Changing a minibinder against a bacterial condensation domain

The target was a condensation domain-containing protein from Gammaproteobacteria, and the sequence used may be just one domain of it. The site took in a helix near the N-terminus, the loop and strand after it, and helices further along the chain. The binder had 91 residues.

Target sequence: LTPVQHAYLTGRMPGQTLGGVGCHLYQEFEGHCLTASQLEQAITTLLQRHPMLHIAFRPDGQQVWLPQPYWNGVTVHDLRHNDAESRQAYLDALRQRLSHRLLRVEIGETFDFQLTLLPDNRHRLHVNIDLLIIDASSFTLFFDELNALLAGESLPAI

Starting binder: MSDESVLKMLRGFISLFLPDGEYATFDSKNQEIIAAMIEIVDAFKAGDLEELRKKVEEFLDKFDLSDKQKEQFKKFVKAMEEYLKEVKKKQ

A model of the two together, with the target as the first chain:
């Protein structure tokens, strides 16, 4: 790791002023008609195509390749039957938790995908990606490929 | 600048375009701005002051920021540059 990357890892540790708070990308995407199964299939395909998603970061900064990426599938929140007030409160709390949590990069938890189901076949996709594993070209390619897979397209050979 | 200051600075920089407690509505313009922000972060992570300055100039040329946004953006960039200069002195 570079000195900046070491400072990033050190600043996340417990006992620091900002300790226990990560610095990762958090994005929400709205859409309709996406199922957890469709999303899991797309992400599984992308895990085979993006090697940086297999990396864990030891506390000393060494990068370790994981034969299987650390990923426990898509977390699903079913709010289709909640009233408007409880739905909004749930989404607000979820945003606060996901945007402020600390990803456990030491075990390879460098990304996460959660799906909220909403009335009228609508959904919200919640994405975390840690800045340790993503650069600008990888960001663009990953989301272009995700969008293509969710649209039913095939991806080029790697 | 301390290790805590690096994390605080990066968090503040990201928050210019992805504020805490708000969700980003997906569109291609939003993803372009985020990718360009990550290019600046990439140069900073690499410790490459020349590349950082290049990517900052490209960002400012490509996106129309308000005067307030420019002021905050330049504040974070200045902090990044000063940190990288301090790191180079220690080498």
């Amino acid at each position: 790791l570079t000195p900046v990357q070491h400072a990033y890892l050190t600043g996340r540790m417990p006992g620091q002023t900002l300790g226990g708070v990560g610095c990762h990308l958090y994005q929400e995407f709205e859409g309709h008609c996406l199922t957890a199964s469709q999303l899991e299939q797309a992400i599984t395909t992308l895990l085979q195509r993006h090697p940086m998603l297999h990396i864990a970061f030891r506390p000393d900064g060494q990068q370790v390749w994981l034969p299987q990426p650390y990923w426990n599938g898509v977390t699903v929140h079913d709010l289709r039957h909640n009233d408007a007030e409880s739905r909004q409160a749930y989404l607000d709390a979820l945003r606060q938790r996901l945007s402020h949590r600390l990803l456990r990069v030491e075990i390879g938890e460098t990304f996460d995908f959660q799906l909220t189901l909403l009335p009228d076949n609508r959904h919200r996709l919640h994405v975390n990606i840690d800045l340790l594993i993503i650069d600008a070209s990888s960001f663009t390619l990953f989301f272009d490929e995700l969008n293509a897979l969710l649209a039913g397209e095939s991806l080029p050979a790697i | 600048m301390s290790d805590e200051s690096v994390l605080k600075m990066l968090r503040g920089f990201i928050s210019l375009f992805l504020p805490d407690g708000e969700y980003a509505t997906f569109d291609s313009k939003n993803q372009e701005i985020i990718a360009a922000m990550i290019e600046i972060v990439d140069a900073f992570k690499a410790g490459d002051l020349e590349e950082l300055r290049k990517k900052v100039e490209e960002f400012l040329d490509k996106f129309d920021l308000s005067d307030k946004q420019k002021e905050q953006f330049k504040k974070f960039v200045k902090a990044m540059e000063e940190y990288l200069k301090e790191v180079k002195k220690k080498q």

All structures and binding outcomes here were computed, and none was measured. Each round changed the binder and compared it with the reference, meaning the best design up to then.

Round 1 put arginine in place of Glu22 and leucine in place of Phe26. In this binder loop, Glu22 had grazed the target's Arg95 and Phe26 had rested on its Phe29. No effect on affinity was predicted, so the reference stayed. Arg22 brushed the target's Glu28, while Leu26 reached its Phe29, Leu125, Phe143, Leu146 and Asn147. Losses elsewhere, including a hydrogen bond from the binder's Gln31, may have offset the extra packing.

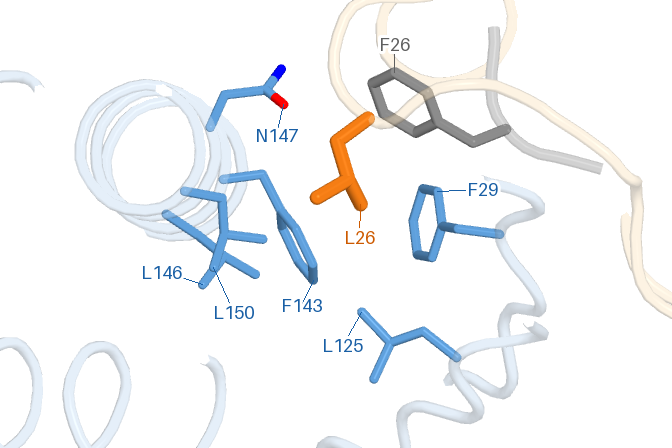
Leucine in place of Phe26 near the target's Phe29, Leu125 and Phe143, with the old binder overlaid on the new pose, the old side chain gray, the new one orange and target residues blue. The close-ups each come from a single predicted structure, whose polar contacts are dashed; the text goes by what most predictions agree on, which may be fewer bonds.

Round 2 tried tryptophan in place of Val6 and methionine in place of Ile38. Val6, in the first helix, had touched the target's Ala7, and Ile38, in the second, its Asp135, Ala136 and Phe139. Following these changes, the binder was expected to bind less tightly. Trp6 found no lasting partner, and Met38 gave up the target's Phe139 while gaining Leu131 and Ile134. Either lost contact could have been responsible.

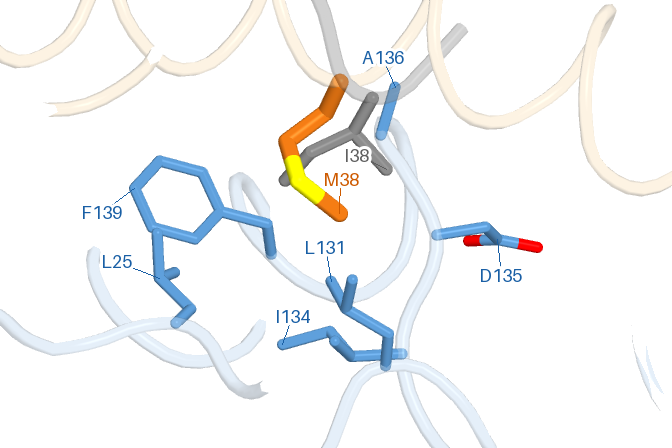
Methionine in place of Ile38, with the target's Leu131, Ile134, Asp135, Ala136 and Phe139.

Round 3 placed tyrosine in place of Asp3, which had lain against the target's Ala7 and Thr10. The model said this weakened the interface. Tyr3 met the target's Ala7 and Tyr8, the binder moved, and its Glu4 lost hydrogen bonds to the target's Thr17. The ring was probably too bulky for the original seating of the helix.

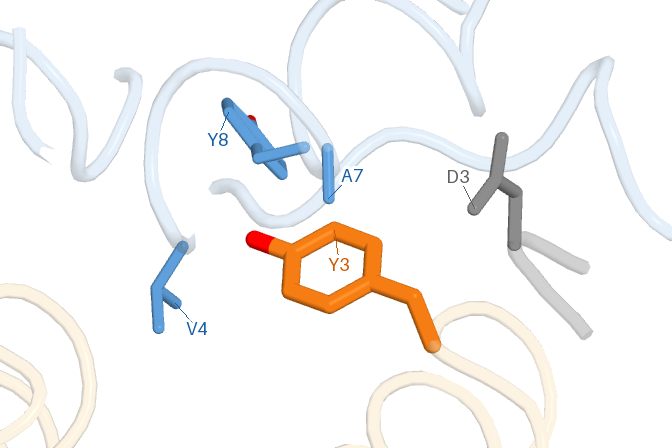
Tyrosine in place of Asp3 near the target's Val4, Ala7 and Tyr8, with the old binder overlaid on the new pose.

Round 4 used isoleucine in place of Lys45, a second-helix residue that had touched the target's Gln5 and hydrogen-bonded to the backbone of its Leu131 and Ile134. The predicted effect on affinity was detrimental. Ile45 kept a bond from its own backbone to the target's Thr2 and lay against Val4 and Gln5, but the other two bonds vanished. A hydrocarbon side chain cannot donate hydrogen bonds as lysine's amine does, which likely explains the loss.

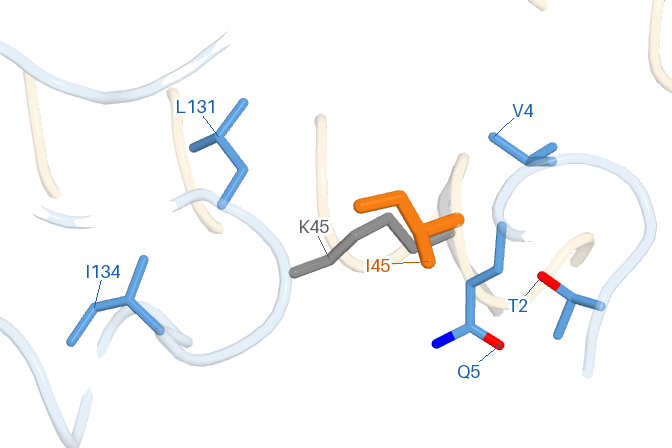
Isoleucine in place of Lys45, with the target's Thr2, Val4, Gln5, Leu131 and Ile134.

Round 5 put glutamine in place of the binder's Leu18, a loop residue with no consistent target contact. With this change, the binder was predicted to bind more tightly, and it became the reference. Gln18 only grazed the target's Tyr26, but the binder's Pro19 now rested on that ring and its Ile34 reached the target's Gln27. A polar residue may have helped the loop settle along the target's strand.

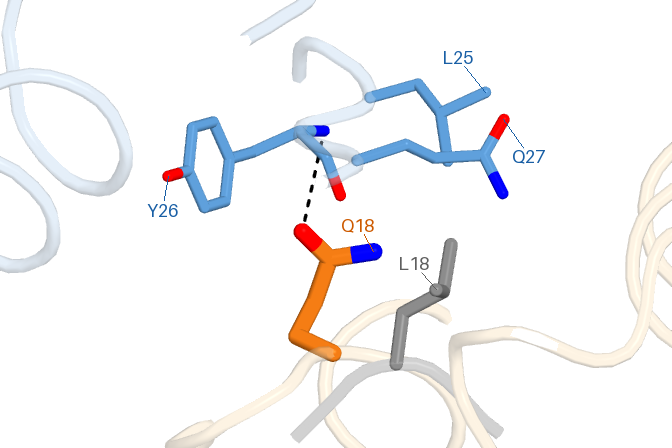
Glutamine in place of Leu18, beside the target's Leu25, Tyr26 and Gln27.

Round 6 combined leucine in place of Asp3 with asparagine in place of Gln18. The old residues had touched the target's Ala7 and Thr10 and, lightly, its Tyr26, respectively. The model said the pair greatly weakened the interface. Leu3 traded the target's Thr10 for Tyr8, the shorter Asn18 held no contact, and the binder shifted, taking its Pro19 off the target's Tyr26. Disturbing two regions at once may explain the size of the drop.

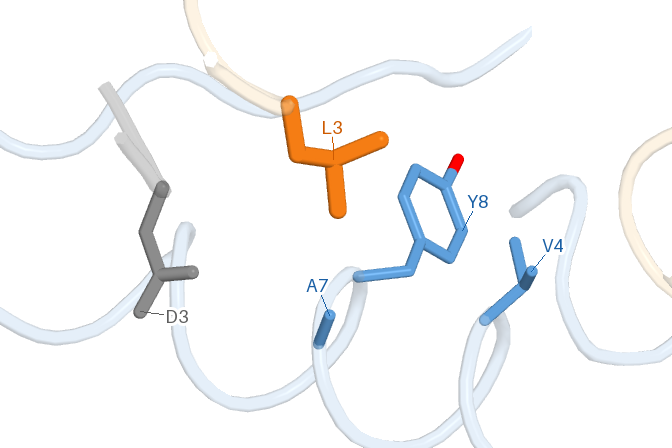
Leucine in place of Asp3 near the target's Val4, Ala7 and Tyr8, with the old binder overlaid on the new pose.

Round 7 tried alanine in place of Leu10, a first-helix residue in light contact with the target's Val4, Tyr8 and Cys23. The expected effect on affinity was detrimental. Ala10 sat against the target's Cys23, but the binder repositioned and its Asp3 and Glu4 lost contacts. Leucine's bulk may have been holding the helix in position despite those faint contacts.

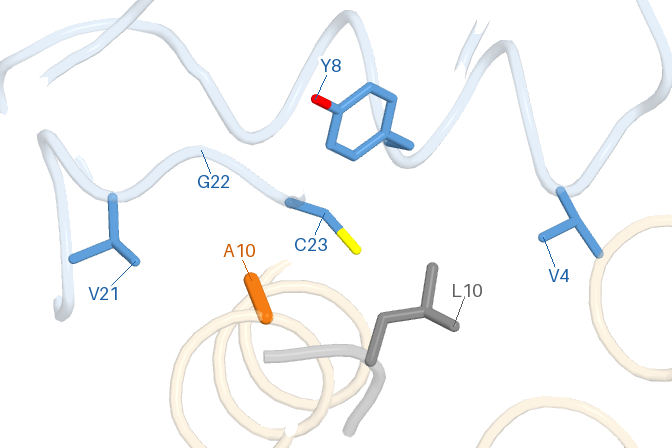
Alanine in place of Leu10, with the target's Val4, Tyr8, Val21 and Cys23.

Round 8 brought serine in place of Glu4 and glutamine in place of Glu39. Glu4 had touched the target's Gln16 and hydrogen-bonded to its Thr17, while Glu39 had touched its Ala136. Following these changes, the binder was predicted to bind about as tightly as the reference, which was retained. Ser4 merely brushed the target's Gly11 and Gln16, and Gln39 kept its contact. The lost hydrogen bonds were perhaps worth little in competition with water, unless one change masked the other.

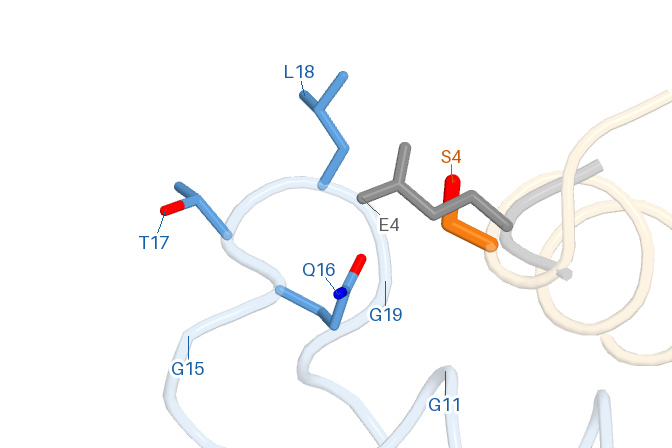
Serine in place of Glu4, with the target's Gly11, Gln16, Thr17 and Leu18.

Round 9 put leucine in place of Phe44, which had leaned on the target's Val4 from the second helix. The model said the interface remained about as strong, and the change was not kept. Leu44 only just reached that valine, suggesting that the ring's closer contact had contributed little.

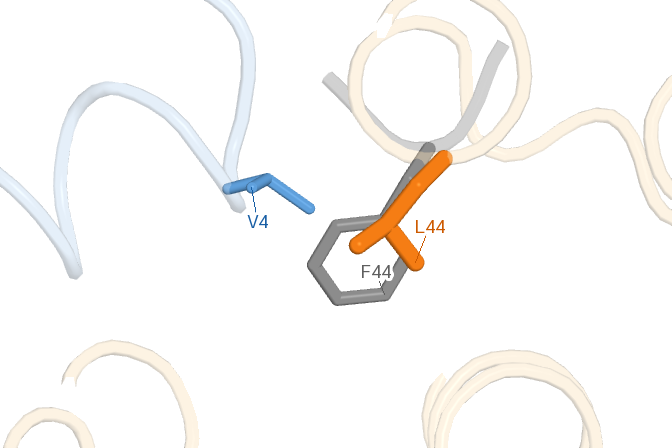
Leucine in place of Phe44, next to the target's Val4.

Round 10 used leucine in place of both Thr25 and Ile38. The loop residue Thr25 had no regular target partner, whereas Ile38 had lain against the target's Asp135, Ala136 and Phe139. The predicted effect on affinity was beneficial, and both changes joined Gln18 in the reference. Leu25 remained out of contact and Leu38 kept the same partners, so the contacts did not explain the gain. Leucine suits a helix better than isoleucine does, but neither change was tested alone.

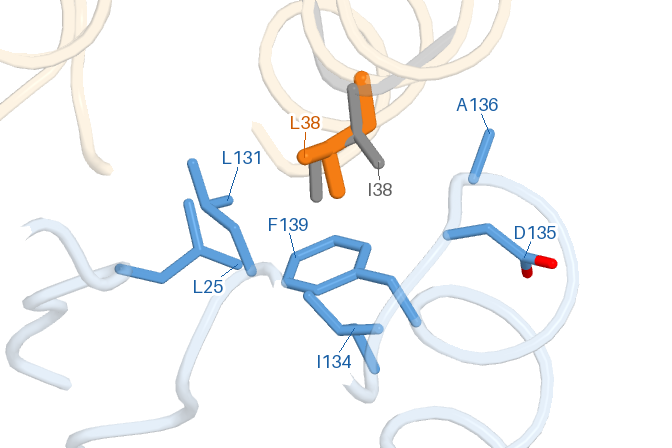
Leucine in place of Ile38, with the target's Leu131, Ile134, Asp135, Ala136 and Phe139.

Round 11 tried isoleucine in place of Phe17, a first-helix residue that had skimmed the target's Gln27. After this change, the binder was expected to bind less tightly. Ile17 lightly touched the target's Leu25 and Gln27, and the binder's Val6 and Leu10 gained contacts, leaving no obvious cause at the interface. The ring may have supported the binder's own fold.

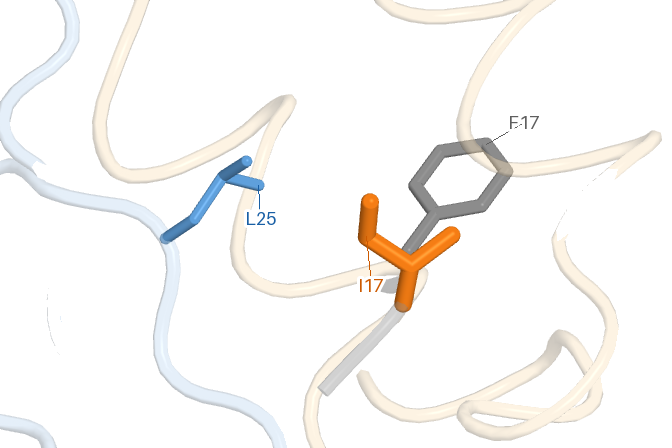
Isoleucine in place of Phe17, near the target's Leu25.

Round 12 returned to leucine in place of Phe26, this time alone. In the current reference, Phe26 had no persistent contact with the target. The model said the change left the interface intact, and the reference stood. Leu26 made no lasting contact either, so its packing in round 1 apparently depended on the surrounding design.

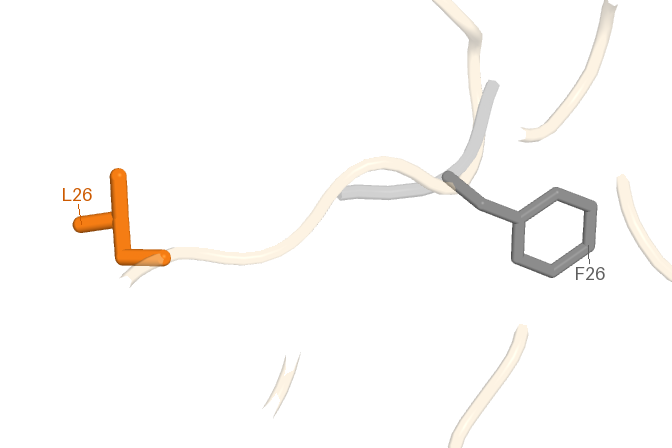
Leucine in place of Phe26, with the old binder overlaid on the new pose and no target residue near enough to draw.

Round 13 paired leucine in place of Asp3 with methionine in place of Gln31. Asp3 had touched the target's Ala7 and Thr10, and Gln31, in the second helix, its Phe29 and Phe139. The computed effect on affinity was detrimental. Met31 added the target's Phe143, a plausible partner for a greasy side chain, but Leu3 again exchanged Thr10 for Tyr8 as the binder moved. All three designs that replaced Asp3 shifted, which made that change the likelier cause, although Met31 was never isolated.

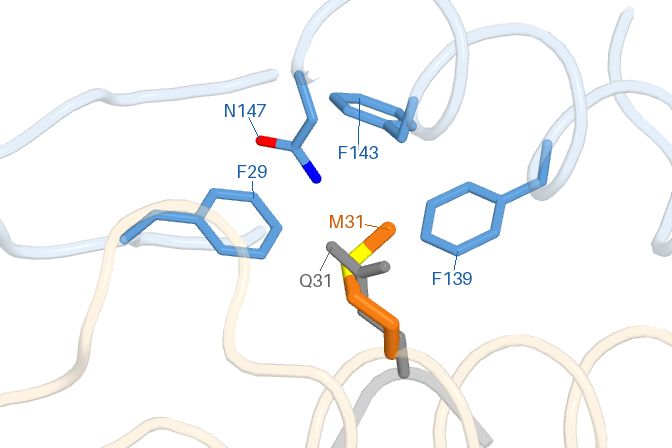
Methionine in place of Gln31, with the target's Phe29, Phe139, Phe143 and Asn147.

Round 14 put leucine in place of Arg11, which had stretched from the first helix to the target's Val21 and Cys23. With this change, the binder was predicted to bind less tightly. Leu11 kept both partners, though the binder's Leu7 lost the target's Cys23. The arginine's length or charge may have mattered more than its packing.

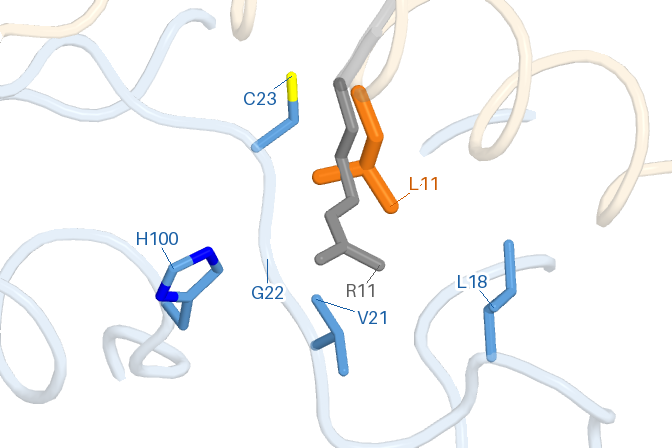
Leucine in place of Arg11, with the target's Val21, Gly22, Cys23 and His100.

Round 15 tried valine in place of Leu38, which had rested on the target's Asp135, Ala136 and Phe139. The model said this weakened the interface. Val38 touched the same residues, but the binder's Gln31 came away from the target's Phe139. Valine is shorter and less comfortable in a helix, so it probably fitted this patch less well.

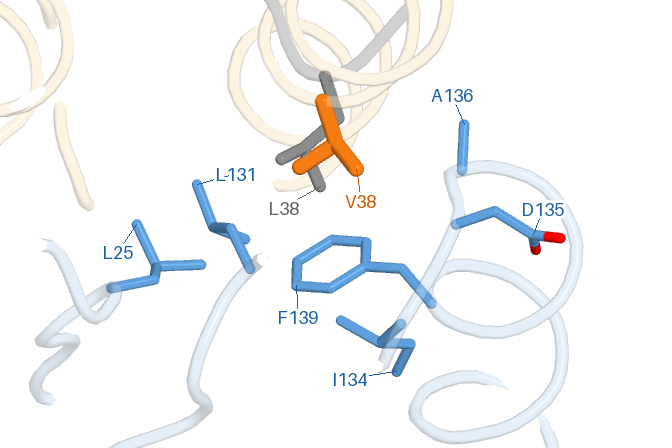
Valine in place of Leu38, with the target's Leu131, Ile134, Asp135, Ala136 and Phe139.

Round 16 used lysine in place of Arg11, whose partners were still the target's Val21 and Cys23. No effect on affinity was expected, and arginine stayed. Lys11 made only glancing contacts with the target's Val21, Gly22, Cys23 and His100. Set beside the leucine result, this suggested that a long, positively charged side chain counted for more than close packing here.

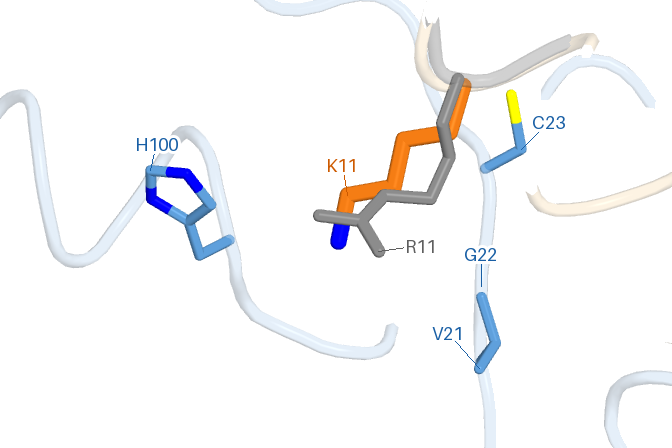
Lysine in place of Arg11, with the target's Val21, Gly22, Cys23 and His100.

Round 17 put histidine in place of Phe44, the neighbor of the target's Val4. Following this change, the binder was predicted to bind about as tightly as the reference, which remained in place. His44 kept that contact and hydrogen-bonded to the target's Tyr8, while contacts along the binder's first helix were reshuffled. As with leucine, the position seemed tolerant, and the new bond brought no evident net gain.

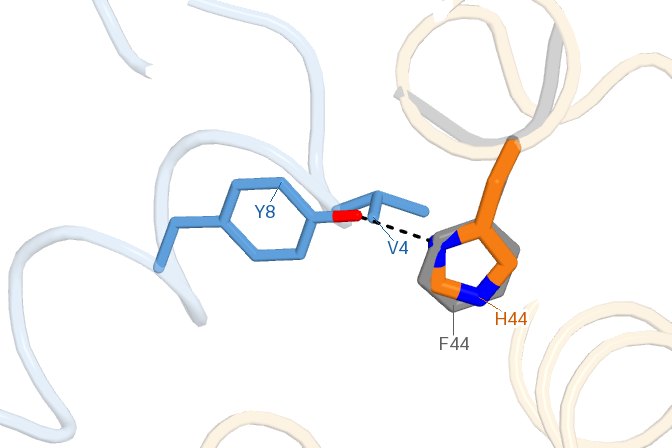
Histidine in place of Phe44, with the target's Val4 and Tyr8.

Round 18 tried methionine in place of Val6, which had touched the target's Ala7. The model said the interface was about as strong as before, so valine stayed. Met6 kept that contact, which tryptophan had lost in round 2, perhaps because a flexible chain was easier to accommodate than a large ring.

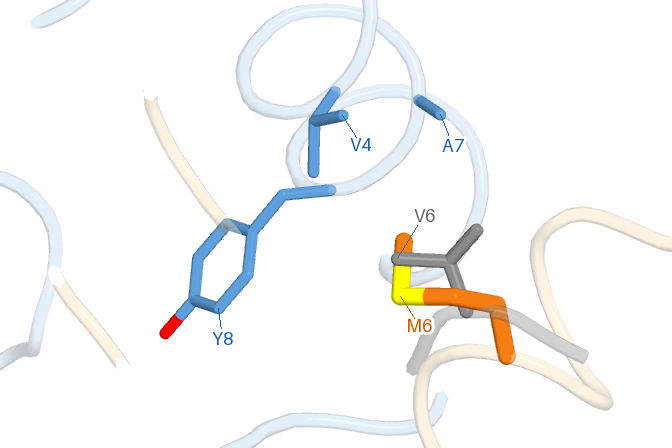
Methionine in place of Val6, with the target's Val4, Ala7 and Tyr8.

The best design overall came from round 10, with glutamine in place of Leu18 and leucine in place of Thr25 and Ile38. It was predicted to bind far better than the starting binder, and its interface was modelled with confidence. In that model, Gln18 hydrogen-bonded to the backbone of the target's His24, and the binder's Lys29 formed a salt bridge with the target's Glu30.

Final binder: MSDESVLKMLRGFISLFQPDGEYALFDSKNQEIIAAMLEIVDAFKAGDLEELRKKVEEFLDKFDLSDKQKEQFKKFVKAMEEYLKEVKKKQ

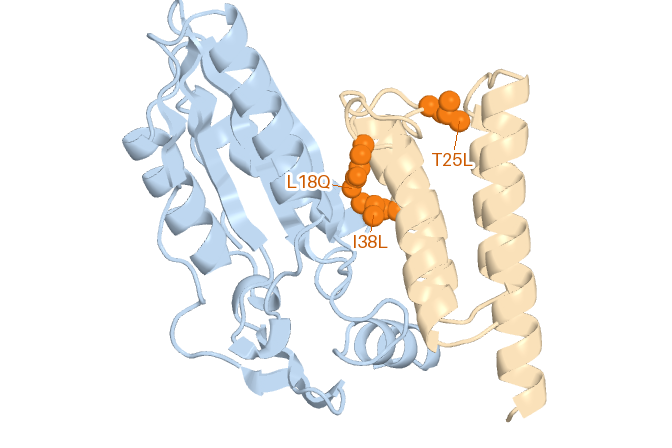
The whole final complex, with the target pale blue, the binder pale orange and the side chains that differ from the start as orange spheres.

Taken together, the predictions favored a binder with two helices and their connecting loop seated on this site. On the first helix, they favored the small Asp3 against the target's Ala7 and Thr10, leucine's bulk at position 10, phenylalanine at 17, and arginine or lysine at 11 facing the target's Val21 and Cys23. In the loop, they favored glutamine at 18, with Pro19 on the target's Tyr26. On the second helix, they favored leucine at 38 against the target's Ala136 and Phe139, though its gain came together with Leu25, and a hydrogen-bond donor such as Lys45 reaching the backbone of the target's Leu131 and Ile134.

Binder positions 26 and 44 tolerated the substitutions tried, and extra contacts alone were a poor guide to predicted affinity. The predictions argued against larger hydrophobic residues at binder position 3, shrinking the side chain at 10 or 38, isoleucine at 17, and swapping the long basic side chain at 11 or 45 for a greasy one.